A tryptophan, with a tyrosine just before it in the chain, marks the helical part of this site on a flavoprotein from Actinomyces wuliandei. The binder is an 88-residue minibinder that faces the site with its second and third helices. All structures and outcomes here are computed predictions, untested by experiment.

Target sequence: MDRDFMTFEFRVVSDVGTLSSYMGNAPSVRASSLHLWITGSISASLVPYWMRWIIETYHGIHISATVSHAATRFVAPEAVHQIARDTGGWAALDDWDESGPTGRLSHADIAMAAEAFLVFPGTVNSVMSLACGLSSTPSMLALQVSEKPLVIAASFPCMNTVLSSGLEKLNERANVAFSPLVLAKGVSSGKWSELSGLFAPLVMAELGTLEEELYDGRRSE

Starting binder: GDEDDEEDLKEIQKELKKLFKELKKLQKKFKNGEFDEDDFEEFQEIQREFFKLMKEYAKQGSSEEVEELMEKLFSFIMFLMQKVMSKR

Backbone model:
Amino acid sequence: MDRDFMTFEFRVVSDVGTLSSYMGNAPSVRASSLHLWITGSISASLVPYWMRWIIETYHGIHISATVSHAATRFVAPEAVHQIARDTGGWAALDDWDESGPTGRLSHADIAMAAEAFLVFPGTVNSVMSLACGLSSTPSMLALQVSEKPLVIAASFPCMNTVLSSGLEKLNERANVAFSPLVLAKGVSSGKWSELSGLFAPLVMAELGTLEEELYDGRRSE
Amino acid sequence: GDEDDEEDLKEIQKELKKLFKELKKLQKKFKNGEFDEDDFEEFQEIQREFFKLMKEYAKQGSSEEVEELMEKLFSFIMFLMQKVMSKR
């Protein structure tokens, strides 16, 4: 079996022709509804743009979103809410005390909201909390218990053995995948995913691949 | 046909050069300590326009000249982003 658990490494895409191709040739996905867990990286400022790209690209897709308190420093929750509502979806702060679609926001609201999930972007705190089984927010709990496809667009300021170990643990979950990092050629560190631009086309391509593995490869277990 | 594609590629190239000039202006402001929240919003707009041009390029076919300019611009965007991130 070639599925041993080696040291985790992010894939990197730097070729602008490849990136351009993903922009123009929409990746196939099965999901007709997405939930975005938006966490506190500066790249979260691009989320409204990428939400609109997803809507324009995947006709009829429904989007719901939860915005971490830390992410509000980079994106207005109201902007995320307006875009999500344009699809018939919803948005809320990722907090047990917030109002959700059926009353107080619950992990069940999030788990039932979508056929697939994106951590978009995922900080060290959010991703390592998932790796450790923590459930301190409605989104964390929903993503701990869900077996639906989950793609993580990581935004980390560094890499070390603790972080790599956590990524390896998450990668052991059959329903979890990591999108490649997007780093321009000549940028000094491929290990610093915080520099990676948030790039929805690659995230959606990874989702499509993950769906194929989960739904078409299931019989090979 | 082919001549329409070349004209579209020339227009993409022209727009990329314009973004490069705008980015240079922002870099000067950053070096001079004059980079504020309005400048950050303009920087985000440059990034959005760059992605829009990448999408348009995908429709037109291959050009090494356009890709080289896109590569340089992308590197410049990421370099400036690195500097901006170190302050936020």
């Amino acid at each position: 079996m070639d599925r041993d658990f080696m040291t985790f490494e992010f894939r990197v895409v730097s070729d602008v022709g490849t990136l351009s191709s993903y922009m123009g040739n929409a990746p196939s996905v099965r999901a007709s509804s997405l939930h975005l867990w938006i966490t506190g990286s500066i790249s979260a400022s691009l989320v409204p743009y990428w939400m609109r790209w997803i809507i324009e690209t995947y006709h009829g897709i429904h989007i719901s979103a939860t915005v971490s308190h830390a992410a509000t420093r980079f994106v207005a929750p109201e902007a995320v809410h307006q875009i999500a509502r344009d699809t018939g979806g919803w948005a809320a702060l990722d907090d047990w005390d917030e109002s959700g679609p059926t009353g107080r926001l619950s992990h069940a609201d999030i788990a039932m909201a979508a056929e697939a999930f994106l951590v978009f972007p995922g900080t060290v705190n959010s991703v390592m909390s998932l790796a450790c089984g923590l459930s301190s927010t409605p989104s964390m709990l929903a993503l701990q218990v869900s077996e639906k496809p989950l793609v993580i667009a990581a935004s980390f300021p560094c890499m070390n053995t603790v972080l790599s170990s956590g990524l390896e643990k998450l990668n052991e979950r059959a329903n979890v995948a990591f999108s490649p990092l997007v780093l321009a050629k000549g940028v000094s560190s491929g290990k610093w995913s915080e520099l990676s631009g948030l790039f929805a086309p690659l995230v959606m391509a990874e989702l499509g691949t993950l769906e194929e593995e989960l739904y078409d490869g299931r019989r090979s277990e | 046909g082919d001549e329409d594609d070349e004209e579209d590629l020339k227009e993409i190239q022209k727009e990329l050069k314009k973004l490069f000039k705008e980015l240079k202006k922002l870099q000067k402001k950053f070096k001079n300590g004059e980079f504020d929240e309005d400048d950050f919003e303009e920087f985000q707009e440059i990034q959005r326009e760059f992605f829009k041009l990448m999408k348009e390029y995908a429709k037109q076919g291959s050009s090494e000249e356009v890709e080289e300019l896109m590569e340089k611009l992308f590197s410049f965007i990421m370099f400036l982003m690195q500097k901006v991130m170190s302050k936020r």

Every edit is in the binder. Each mutant is made from, and compared with, the best design so far, called the template.

The first mutant has M to F at position 78, where the methionine lies against target L183, A184, V187, L195 and S196. Is it predicted to bind worse than the template? No, they are comparable. The ring keeps L183, A184 and V187 but leaves the others, apparently an even trade. The template stays.

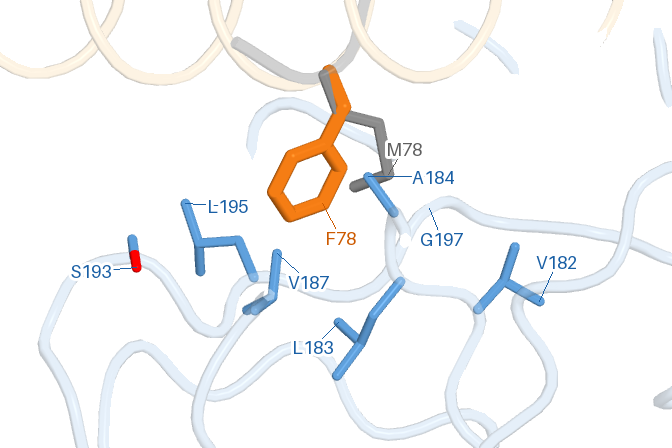
M to F at position 78 near target L183, A184 and V187, with the old side chain gray, the new one orange and target residues blue. These views use one predicted model apiece and draw its polar contacts as dashes; the text counts only contacts that most of the models share.

Next come K to E at position 55 and F to L at position 74. The lysine touches target M23; the phenylalanine sits among target V16, L19, V182 and A184. Does predicted binding go up, down or stay flat? Down. Binder E55 still touches M23, but L74 only grazes its neighbors. Leucine may underfill this hydrophobic hollow, though the charge reversal could also matter.

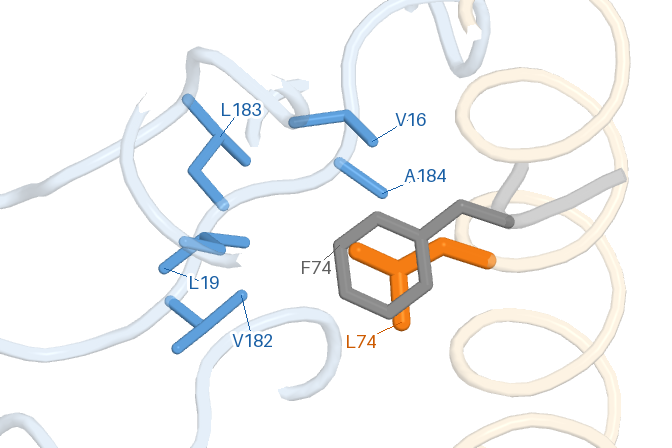
F to L at position 74, with target V16, L19, V182 and A184.

Take F to E at position 51, F to Y at position 74 and M to E at position 85. Binder F51 rests on target Y49, W50 and F199, F74 fills its hollow, and M85 touches target I42 and E194. Does this hurt modelled binding? Yes, badly, and no reliable pose emerges. Burying a charge among aromatic rings is a plausible cause, but the edits cannot be separated.

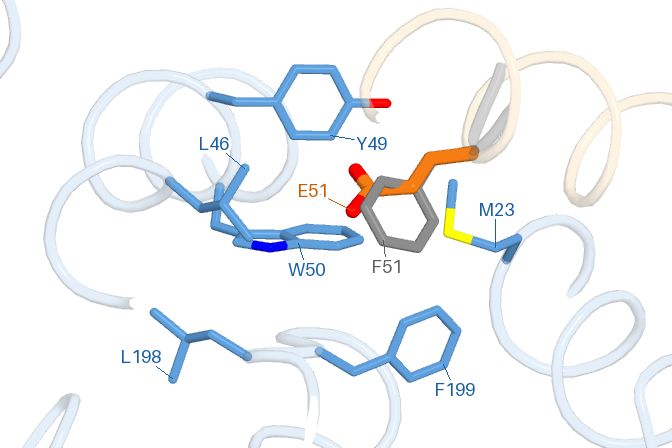
F to E at position 51, overlaid on the template's pose, with target Y49, W50 and F199.

Consider E to Q at position 71. The glutamate touches target V16 and forms a salt bridge with target K185. Keep or toss, on predicted binding? Keep; it improves. Glutamine gives up the salt bridge but hydrogen-bonds to the target backbone at S14 and V16. Unlike a carboxylate, its amide can donate hydrogen bonds, which probably suits this spot. This mutant becomes the template.

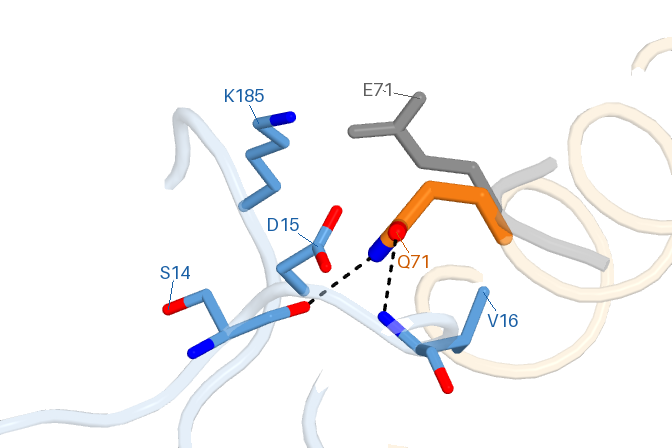
E to Q at position 71, with target S14, D15, V16 and K185.

Now try A to L at position 58, F to P at position 74 and V to L at position 84. The old residues touch target M23, the V16 hollow and I42, respectively. Could this loosen the predicted grip? Yes, severely; the binder finds no dependable placement. Proline removes the ring and tends to break helices, making it the likeliest culprit, though it is not tested alone.

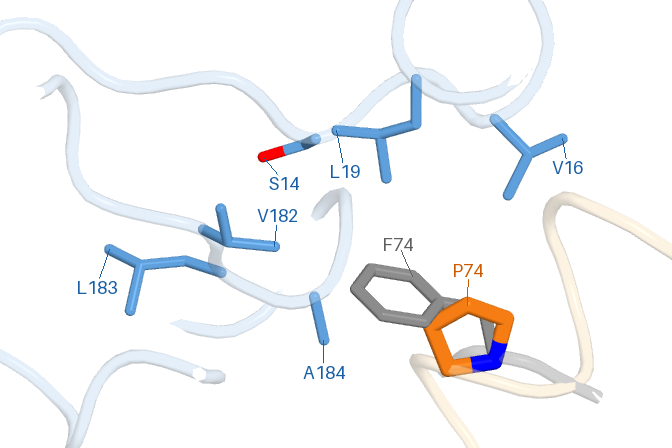
F to P at position 74, overlaid on the template's pose, with target V16, L19 and V182.

Another mutant pairs F to L at position 51, on the target's aromatic patch, with A to D at position 58, beside target M23. How does its predicted affinity compare? It falls far short. Binder L51 keeps Y49 and W50 but loses F199, while D58 hydrogen-bonds to target S20 and N25. Those bonds may not repay the cost of stripping water from a carboxylate.

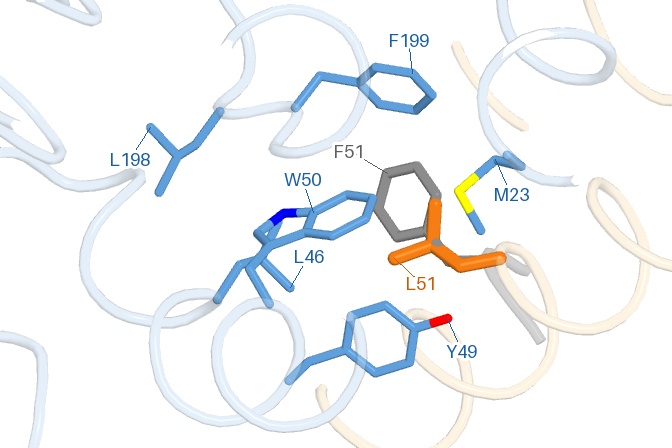
F to L at position 51, with target Y49, W50 and F199.

Combine R to K at position 48, F to I at position 51 and M to K at position 81. The arginine lies on target Y49, the phenylalanine on the aromatic patch, and the methionine on target I42 and L195. Is predicted binding worse? Yes, far worse. Both lysines make only glancing contact, and binder I51 reaches target M23 but loses F199. Packing thins in several places, which may explain the drop.

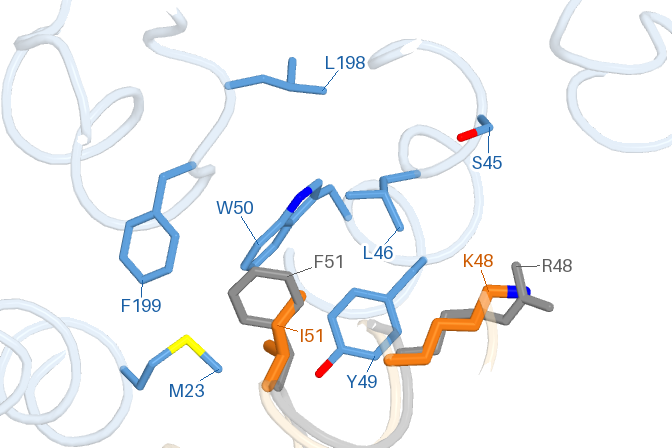
F to I at position 51 and R to K at position 48, with target M23, L46, Y49 and W50.

Next are F to E at position 79, which has no consistent target contact, and R to M at position 88, which brushes target I42, R73 and F74. Up, down or flat for predicted binding? Up. Binder E79 hydrogen-bonds to target S189, and M88 settles against target R73 and F74, with a backbone hydrogen bond to R73. The new serine contact may help, as may removing a positive charge near R73. Both edits enter the template.

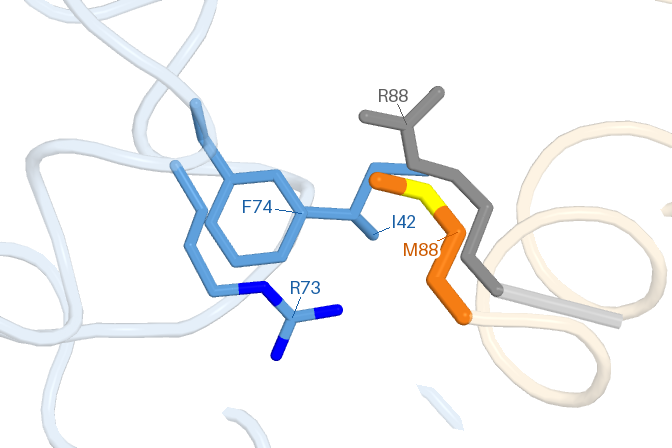
R to M at position 88, with target I42, R73 and F74.

Try F to L at position 51 with M to F at position 78. Binder F51 covers the aromatic patch and hydrogen-bonds to Y49 through backbone; M78 now touches target A184, S196 and G197. Does modelled binding suffer? Yes. Leucine gains target L46 but loses F199, and the new ring spreads from target L183 to L195. Binder S75 and E79 lose their hydrogen bonds to the target loop, suggesting a poorer fit there.

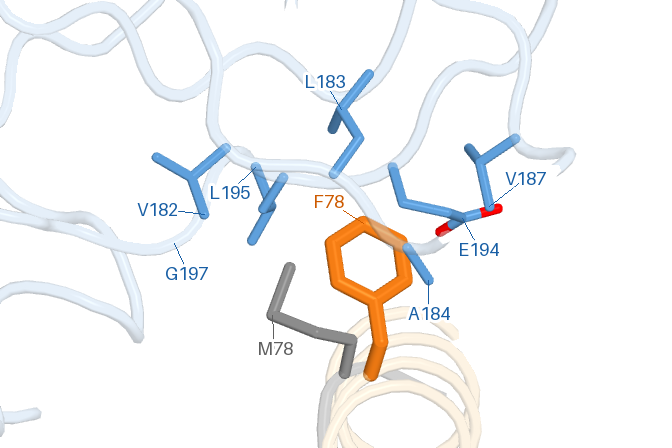
M to F at position 78, with target L183, A184, V187 and L195.

Now take F to L at position 51 alone, replacing the same ring on target Y49, W50 and F199. Keep or toss? Either; predicted binding is about the same, and the template stays. Leucine retains all of these partners and adds L46. An aromatic ring thus seems dispensable, and the earlier losses with leucine probably depend on its companion edits.

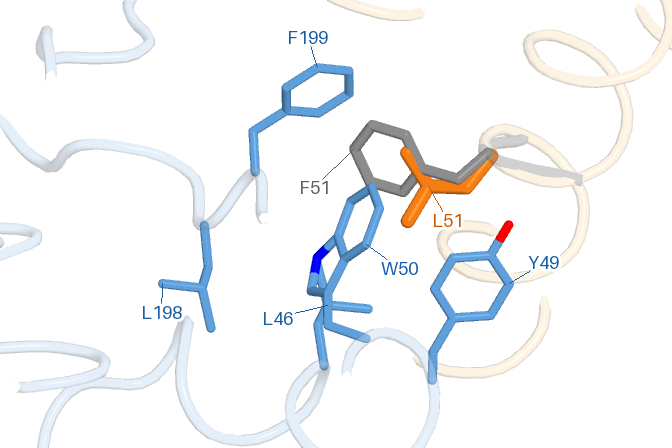
F to L at position 51, with target L46, Y49, W50 and F199.

This mutant has R to K at position 48, Q to I at position 71 and F to V at position 74. The old residues meet target Y49, the S14 and V16 backbone, and the hollow, respectively. Could the predicted grip weaken? Yes, greatly, with no trustworthy pose. Isoleucine cannot make the amide's hydrogen bonds and valine is much smaller than phenylalanine, so adjacent anchors may fail together.

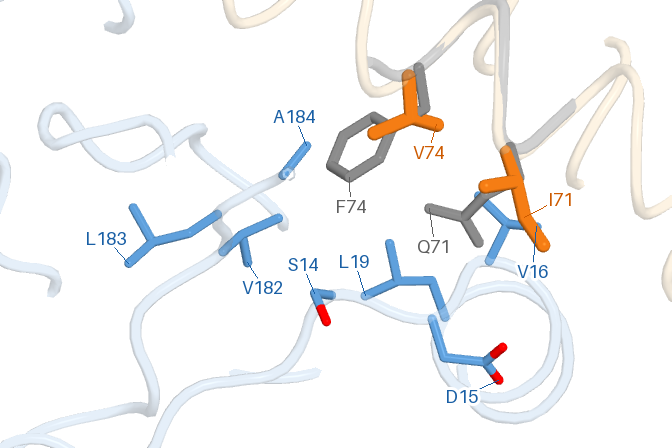
F to V at position 74 and Q to I at position 71, overlaid on the template's pose, with target S14, V16 and L19.

Consider Q to F at position 47, which touches target L46, and A to D at position 58, which touches target M23. Where does predicted affinity land? Far below the template's. Binder F47 keeps L46, D58 moves to target S20, and binder K55 loses its salt bridge with target E56. Both mutants carrying D58 fare very poorly, which casts suspicion on the aspartate without isolating it.

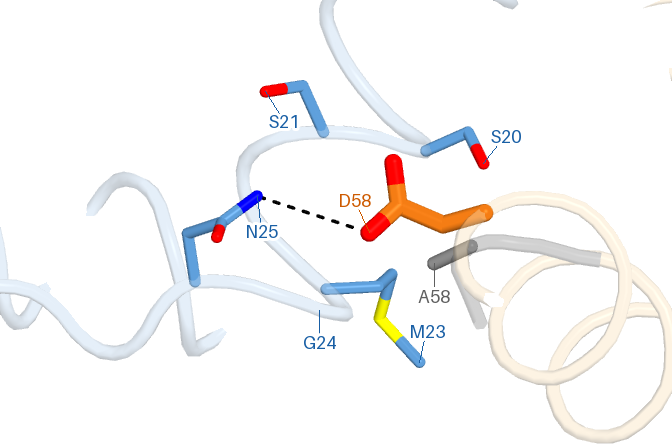
A to D at position 58, with target S20, M23 and N25.

Take F to V at position 74, in the hollow, and M to V at position 85, which touches target I42, F74 and L195. Is this predicted to bind worse? Yes, much worse. Binder V74 reaches only target V16 and A184, and V85 only I42. Valine is probably too short for one or both sites, and it is also a weak helix former.

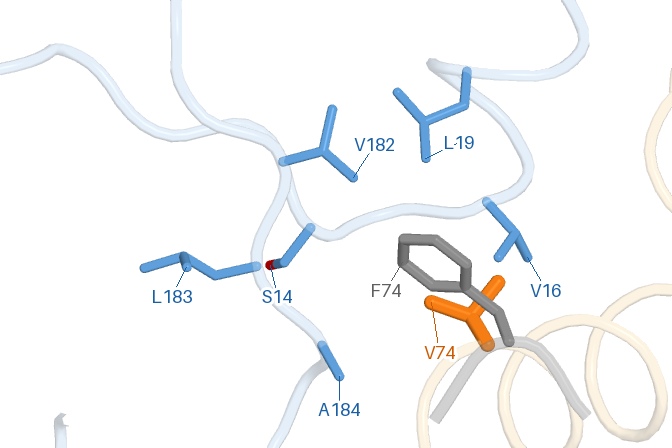
F to V at position 74, with target V16, L19, V182 and A184.

Next come F to V at position 51, M to G at position 70 and M to E at position 85. The old residues rest on the target's aromatic patch, V16 and the I42 region, respectively. Up, down or flat in the prediction? Sharply down. Binder V51 loses W50 and F199, G70 hardly reaches V16, and E85 keeps only I42. Binder M54 also leaves target L19, M23 and F199, so the hydrophobic center appears to loosen.

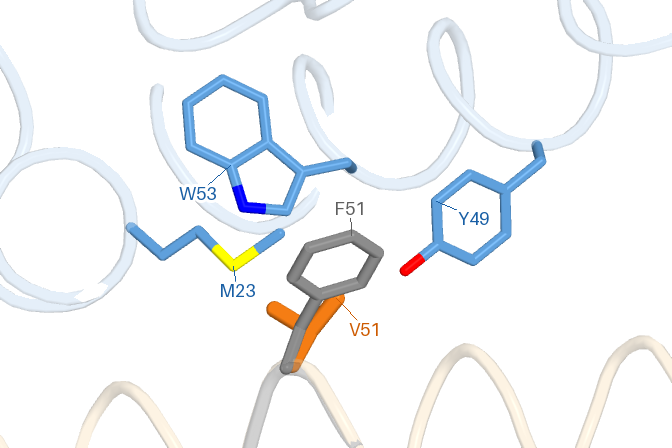
F to V at position 51, with the old binder overlaid on the new pose, near target M23 and Y49.

Combine F to Y at position 50, K to D at position 52 and M to E at position 85. Binder F50 has no regular target contact, K52 has a backbone hydrogen bond with target Y49, and M85 touches target I42, F74 and L195. Does this harm predicted binding? No, it helps. Binder D52 adds packing and further hydrogen bonding to Y49, Y50 grazes target V16, and E85 keeps I42 and L195. The closer hold on Y49 is a plausible reason, though no edit is isolated. All three join the template.

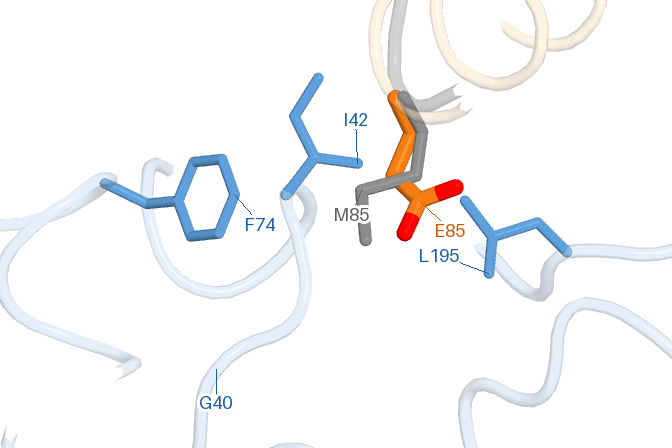
M to E at position 85, with target I42, F74 and L195.

Try Q to V at position 44, K to F at position 55 and M to F at position 78. The glutamine touches target S45, the lysine touches target M23 and pairs with E56, and the methionine meets target A184, S196 and G197. Keep or toss? Either; predicted binding barely moves, so the template stands. S45 and M23 stay covered, and binder F78 adds loop contacts, including target L183 and L195, perhaps offsetting the lost salt bridge.

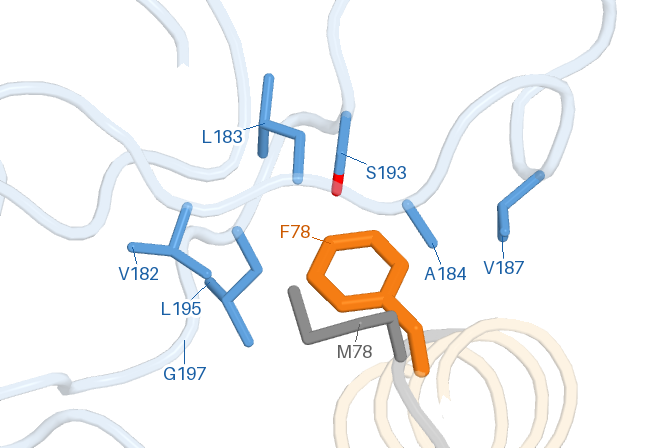
M to F at position 78, with target L183, A184, S193 and L195.

Consider R to I at position 48, where the arginine lies on target Y49. Could this cost some predicted grip? No, it stays about as before, and the template is unchanged. Isoleucine also rests on Y49, suggesting that this contact needs no positive charge.

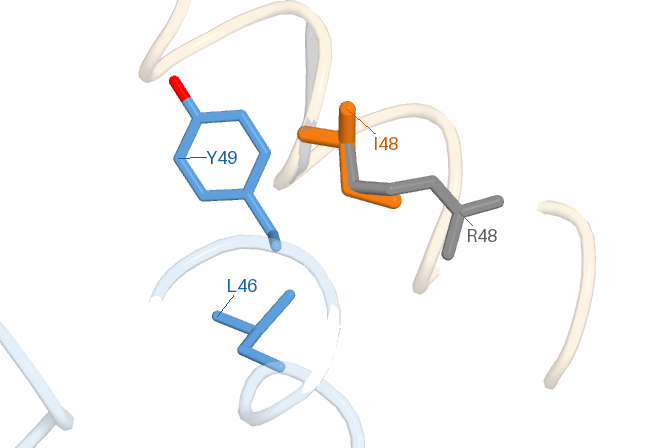
R to I at position 48, with target L46 and Y49.

Take M to Q at position 81, where the methionine touches target I42 and L195. How does predicted affinity compare? It closely matches the template's, and the edit is not adopted. Glutamine keeps I42 and lets go of L195, so an uncharged polar chain of similar length seems acceptable.

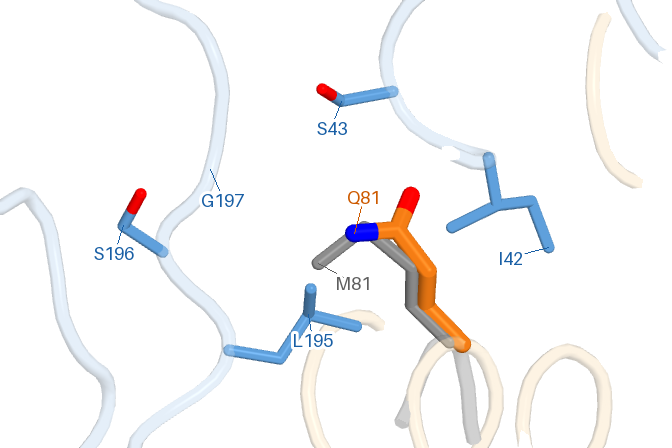
M to Q at position 81, with target I42 and L195.

The best design carries Y50, D52, Q71, E79, E85 and M88. It is predicted to bind far better than the start, with a confidently modelled interface.

Final binder: GDEDDEEDLKEIQKELKKLFKELKKLQKKFKNGEFDEDDFEEFQEIQREYFDLMKEYAKQGSSEEVEELMQKLFSFIMELMQKVESKM

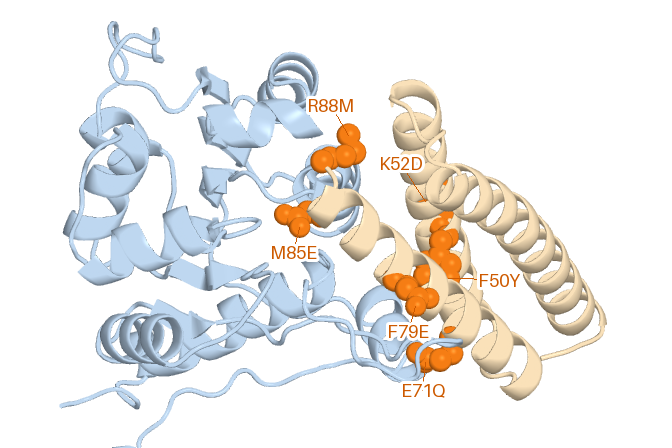
The final complex, with the target pale blue, the binder pale orange and side chains that differ from the start as orange spheres.

The predictions favor a hydrophobic center. Binder position 74 does best with phenylalanine against target V16, L19, V182 and A184; every replacement fares worse, though always alongside other edits. Position 51 suits phenylalanine or leucine against target Y49, W50 and F199, and binder M54 lies between these patches. Position 78 generally accepts methionine or phenylalanine against the target loop, but phenylalanine there combines poorly with leucine at 51.

Around that center, the clearest predicted gain is glutamine at 71, bonding to the target backbone. Aspartate at 52 beside target Y49, glutamate at 79 and methionine at 88 are favored as parts of combinations. Positions 48, 81 and 85 allow some variety. The predictions argue against shrinking the side chain at 74, placing proline there, putting a charge or a short branched residue at 51, and using aspartate at 58.